# Design review of a minibinder against the ribonuclease VapC

The target was the bacterial ribonuclease VapC: MPLFDTDVLIDILRGKAGAKEAVLKYSGMENLISVITYGEILFGMREHEDEKTLMFLNAFKTVGVEKETAEIALDIKRRSKGHSLELYDCLIAAIAIKRNIPLITRNKKHYPDKRVRVITPEY

The starting design was a 73-residue minibinder: SAKADYALEVIQGYIEQLDDADSLEAVRNLIGAVYLMTLLVEDLVSPGELEEVREKAREHMRKAKARARELMS

Predicted structure:
Amino acid sequence: MPLFDTDVLIDILRGKAGAKEAVLKYSGMENLISVITYGEILFGMREHEDEKTLMFLNAFKTVGVEKETAEIALDIKRRSKGHSLELYDCLIAAIAIKRNIPLITRNKKHYPDKRVRVITPEY
Amino acid sequence: SAKADYALEVIQGYIEQLDDADSLEAVRNLIGAVYLMTLLVEDLVSPGELEEVREKAREHMRKAKARARELMS
């Protein structure tokens, strides 16, 4: 039951070679994205792409942010003061920690907190 | 191929889960999961294998529609 980061989904949408096979390799019966990933992709889509992009996003199970998630994200940022972490990355990391699930991403440097089990697919 | 066999097995599992779906949201989630599996393998399998996967996905959709109708009373 993995959590897929925004970059992996964008790579699929853009037809990057190997991205679909990498997602298939790490896929399970449930494949998760955060509501942050959902929103980032919605904000990046063009109006004529709405149907295709929404079908793709709705193929994943979207997980939300709770108050506890935000509190964990703050802890991640404070524990990582040597890094310039964005709120959205801290929230995604917090979801993965709270649910005790791996995060599938090619942006490992955005997730320095070792409590996040990062899996970096090659493609 | 191994990828086609995997996709068929997973979609068959989603067909079986429709019996336990107790809300329209649960049915919608299963439809999404089948769509994802089909999308992931479409470039990774032969045309004949892809047709087998798509036929299995159509079977799921027919059963999903029936289940949704049951849930709406």

The site lay mainly on target helices, with a nonpolar stretch (V23, L24, M55, F56, A59 and the loop residue F60) bordered by the charged K20 and E21. The binder covered it with its second helix and the following loop, while its first helix reached target E21, L24 and M29. All structures and effects on binding described here were computed, and none was measured.

Round 1. D43E lengthened a binder loop residue that formed a salt bridge with target K20. Predicted binding was weaker. E43 kept the bridge, but binder E42 lost its own to the same lysine, despite new contacts elsewhere with target G28 and M29. The shorter aspartate may have let both acids share K20 more easily.

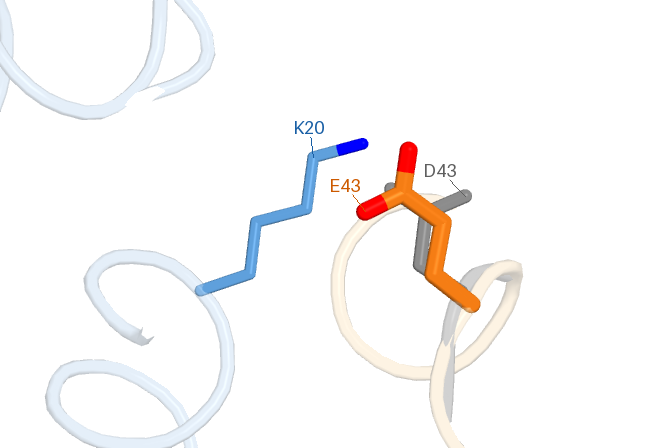
D43E beside target K20, with the old side chain in gray, the new one in orange and target residues in blue. The close-ups each come from a single predicted structure, whose polar contacts are dashed; the discussion ignores those that don't recur across predictions.

Round 2. G32F/L39E changed two positions in the binder's second helix. G32 had grazed target N58 and A59, while L39 had packed against target K20 and F56 and made a backbone hydrogen bond to K20. The pair came out far behind in the prediction, with no reliable bound arrangement. Added bulk at 32 or a charge beside F56 could each have been responsible.

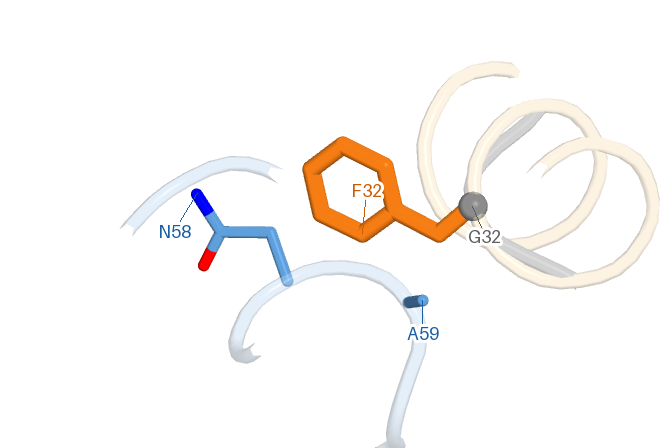
G32F near target N58 and A59, with the variant laid onto the earlier design's pose.

Round 3. L36Q replaced a second-helix leucine that rested on target N31, A59 and F60. The swap was predicted to destabilize the complex severely, and the binder could not be placed with confidence. A polar amide probably made a poor partner for this largely nonpolar patch.

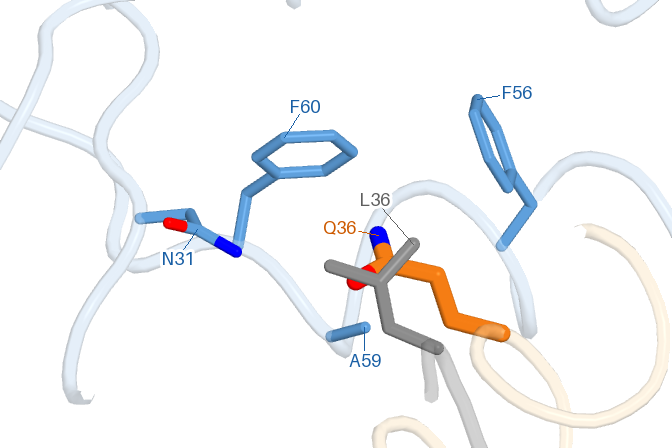
L36Q with target N31, F56, A59 and F60.

Round 4. E42L/D43V replaced both binder acids that paired with target K20, at the end of the second helix and the start of the loop. The modelled interaction got much weaker, and no dependable pose emerged. Neither new side chain could balance the lysine's charge, a likely cause, although their separate costs were unknown.

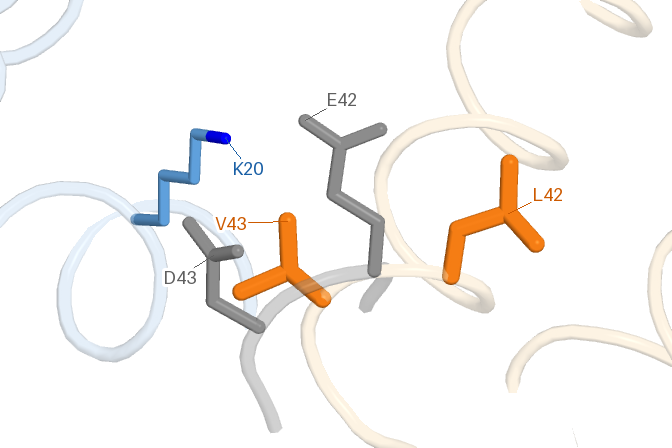
E42L/D43V near target K20, with the variant laid onto the earlier design's pose.

Round 5. N29H altered a residue early in the binder's second helix that had no consistent target contact. Predicted binding was much stronger, and the swap was kept. H29 hydrogen-bonded to the backbone of target N58 and packed against A59. Binder Y35 and L36 also gained contact with target F56, while L36 left N31. The imidazole ring, offering both a polar group and a flat face, probably anchored this end of the helix.

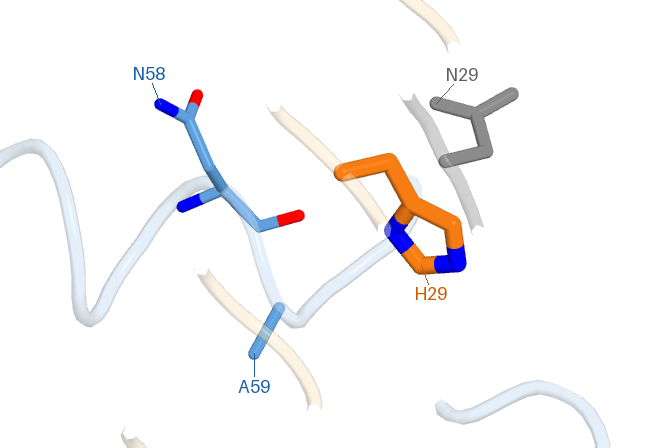
N29H with target N58 and A59.

Round 6. G32F was tried alone on the best design so far, where the glycine lay lightly against target M55, N58 and A59. It was expected to reduce affinity sharply, and the binding mode became uncertain. This swap was therefore damaging even without L39E. The helix probably sat too close to the target here to admit a ring.

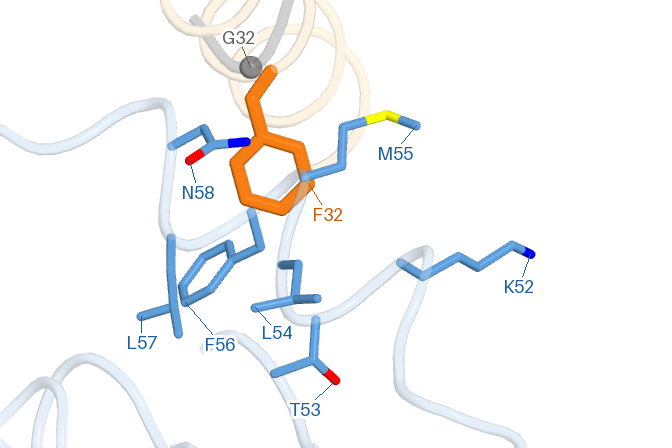
G32F beside target residues K52 through N58, with the variant laid onto the earlier design's pose.

Round 7. L44Q put an amide in place of a binder loop leucine that leaned on target E21. It came out behind in the prediction. Q44 still touched E21, but binder K3 stopped packing against target E21 and L24. A less hydrophobic side chain may have held this edge of the interface together less well.

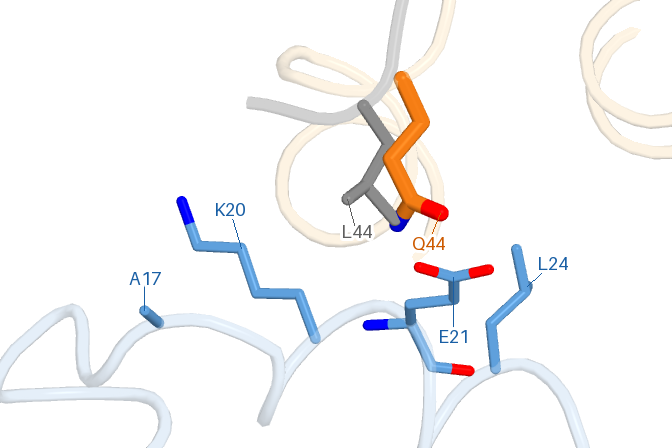
L44Q with target A17, K20, E21 and L24.

Round 8. L44F gave the same leucine, next to target E21, an aromatic replacement. The modelled interaction got stronger, and F44 joined H29 in the best design so far. The ring spread across target A17, K20 and E21, although binder K3 lost its packing on E21. Lysine and glutamate have nonpolar stems, which a broad ring probably covered better than leucine or glutamine did.

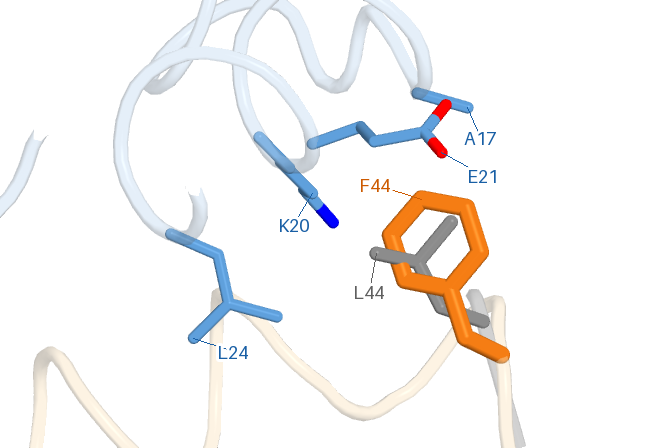
L44F with target A17, K20, E21 and L24.

Round 9. L36K introduced a positive charge where the binder's leucine now contacted target F56, A59 and F60. Predicted binding was far weaker, with no convincing placement of the binder. Together with L36Q, this suggested that the patch needed a hydrophobic partner.

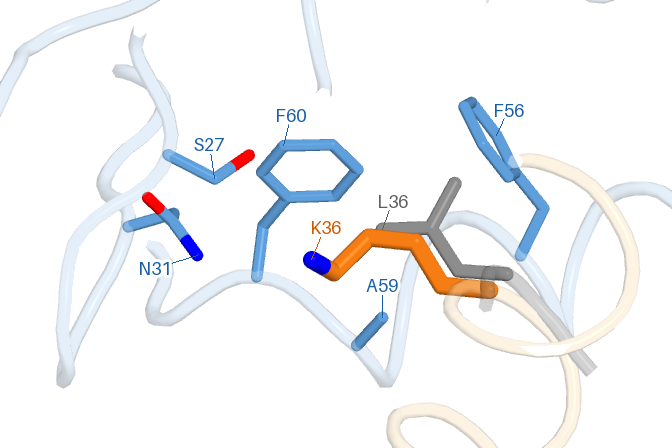
L36K with target S27, N31, F56, A59 and F60.

Round 10. H29Q replaced the binder histidine that bonded to the target N58 backbone and packed against A59. This was predicted to destabilize the complex greatly. Q29 only brushed those two residues. Since neither asparagine nor glutamine reproduced the contacts, histidine's ring geometry seemed to matter beyond an ability to form hydrogen bonds.

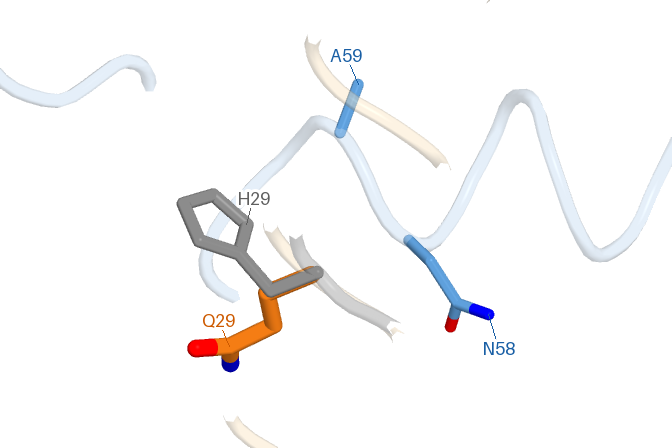
H29Q with target N58 and A59.

Round 11. L36F/E42Y placed two aromatics in the binder's second helix, where L36 had touched target F56, A59 and F60 and E42 had paired with K20. The variant fell far behind in the prediction. F36 kept the same partners, but Y42 made no lasting contact. The first helix gained contacts with target M29, while binder I31, L39 and F44 lost target M55, I12 and A17, respectively. The missing salt bridge or a shift caused by the larger F36 could have explained the loss.

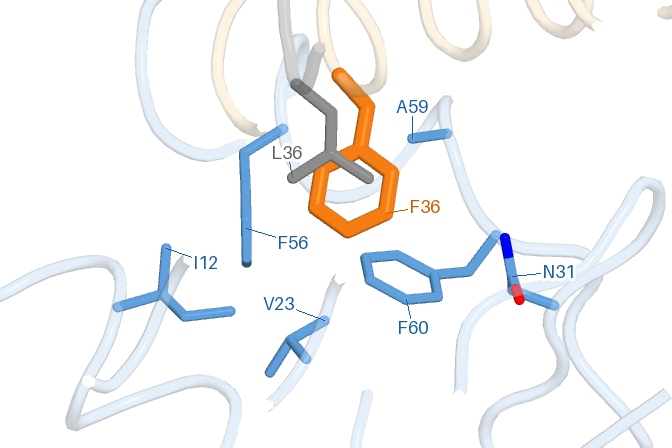
L36F with target I12, V23, N31, F56, A59 and F60.

Round 12. A2P/A33Q changed binder A2, which had no regular target contact at the start of the first helix, and A33, which just reached target A59 from the second. The pair was expected to enhance affinity, and both swaps were carried forward. Q33 packed against A59 and binder H29 gained a hydrogen bond to target E30, while P2 stayed out of steady contact. Glutamine may have filled out the rim, and proline can suit a helix's first turn, but neither was tested alone.

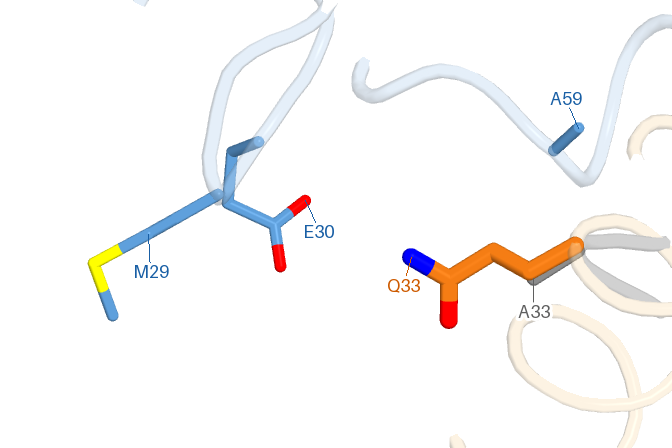
A33Q with target M29, E30 and A59.

Round 13. L39W enlarged a binder residue that by then packed against target I12, K20 and F56. The modelled interaction became much weaker. W39 kept I12 and K20, including the backbone hydrogen bond, but lost F56. Binder H29 and Q33 also left target A59 and binder I31 left M55, while the first helix gained contacts with target L24 and M29. The bulky indole probably tilted the binder away from one side of the site.

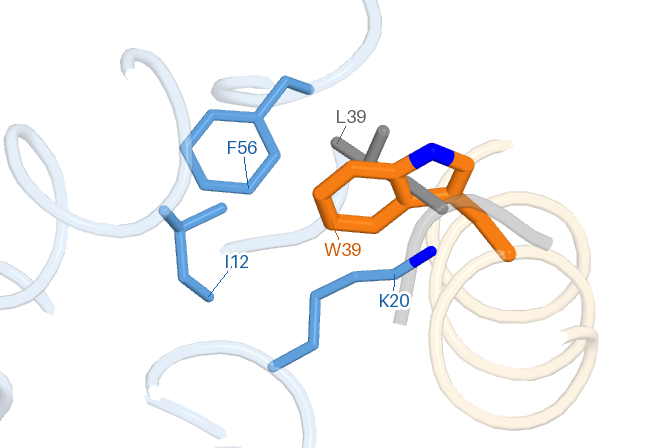
L39W with target I12, K20 and F56.

Round 14. L39F/L40Q changed that leucine, set against target I12, K20 and F56, and its neighbour, which lay on target K20, V23 and L24. Predicted binding was much weaker, and the complex had no trustworthy pose. Crowding at 39 and polarity at 40 were both plausible causes, and this round could not separate them.

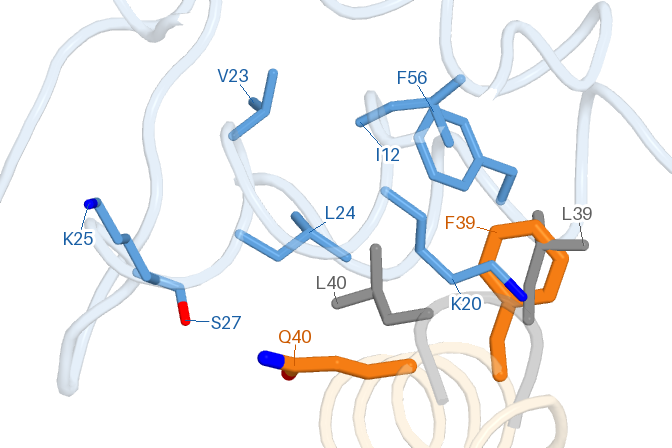
L39F/L40Q with target I12, K20, V23, L24 and F56 among the surrounding residues.

Round 15. Q33K/F44I replaced the binder glutamine on target A59 and the phenylalanine then spanning target A17, K20, E21 and L24. The variant came out about level in the prediction and was not adopted. K33 formed a salt bridge with target E30, whereas I44 only skimmed L24. Binder Y35 gained target K52, but binder K3 lost its bridge to E21 and L39 lost packing on I12 and K20. The new charge pair may have offset the reduced packing.

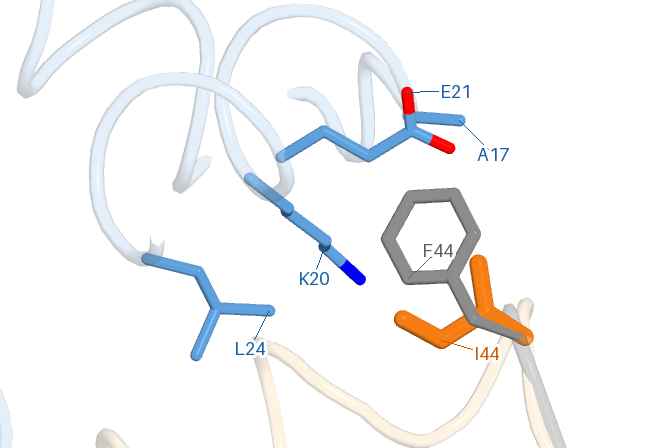
F44I with target A17, K20, E21 and L24.

Round 16. Y35V/D43Y changed a second-helix tyrosine lying on target M55 and F56 and the loop aspartate that touched target A17 and paired with K20. The swaps were expected to reduce affinity greatly, and left the binder's position unresolved. Valine offered less packing surface and tyrosine lacked the negative charge, so either could have contributed.

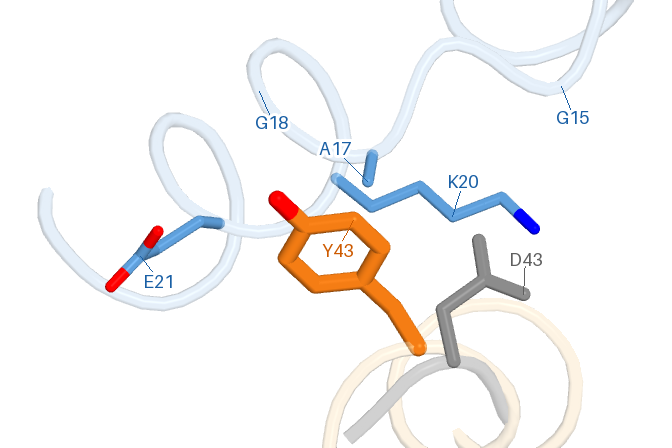
D43Y near target G15, A17, G18, K20 and E21, with the variant laid onto the earlier design's pose.

The best design overall came from round 12 and carried A2P/N29H/A33Q/L44F. Its predicted binding was much stronger than the starting design's, and its interface was modelled with confidence.

The final sequence was: SPKADYALEVIQGYIEQLDDADSLEAVRHLIGQVYLMTLLVEDFVSPGELEEVREKAREHMRKAKARARELMS

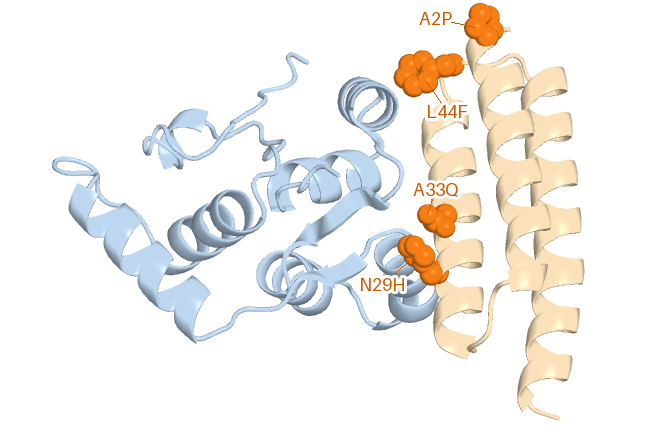
The whole final complex, with the target in pale blue, the binder in pale orange and the side chains that differ from the start as orange spheres.

Against this target, the predictions favored a closely seated helix with medium-sized hydrophobic side chains at its centre: binder L36 on target F56, A59 and F60, L39 on I12, K20 and F56, and L40 on K20, V23 and L24. At one end they favored histidine at binder 29, bonding to the target N58 backbone, and at the other phenylalanine at 44, covering target A17, K20 and E21. The best design also kept binder E42 and D43 paired with target K20, Y35 on M55 and F56, and glycine at 32, although the evidence for Y35, L40 and E42 came only from combined swaps. Binder 33, at the rim, appeared to accept a long polar side chain. The predictions argued against a ring at binder 32, polar or charged residues at 36, tryptophan at 39, glutamine at 29 or 44, and any disruption of the acidic pair around target K20.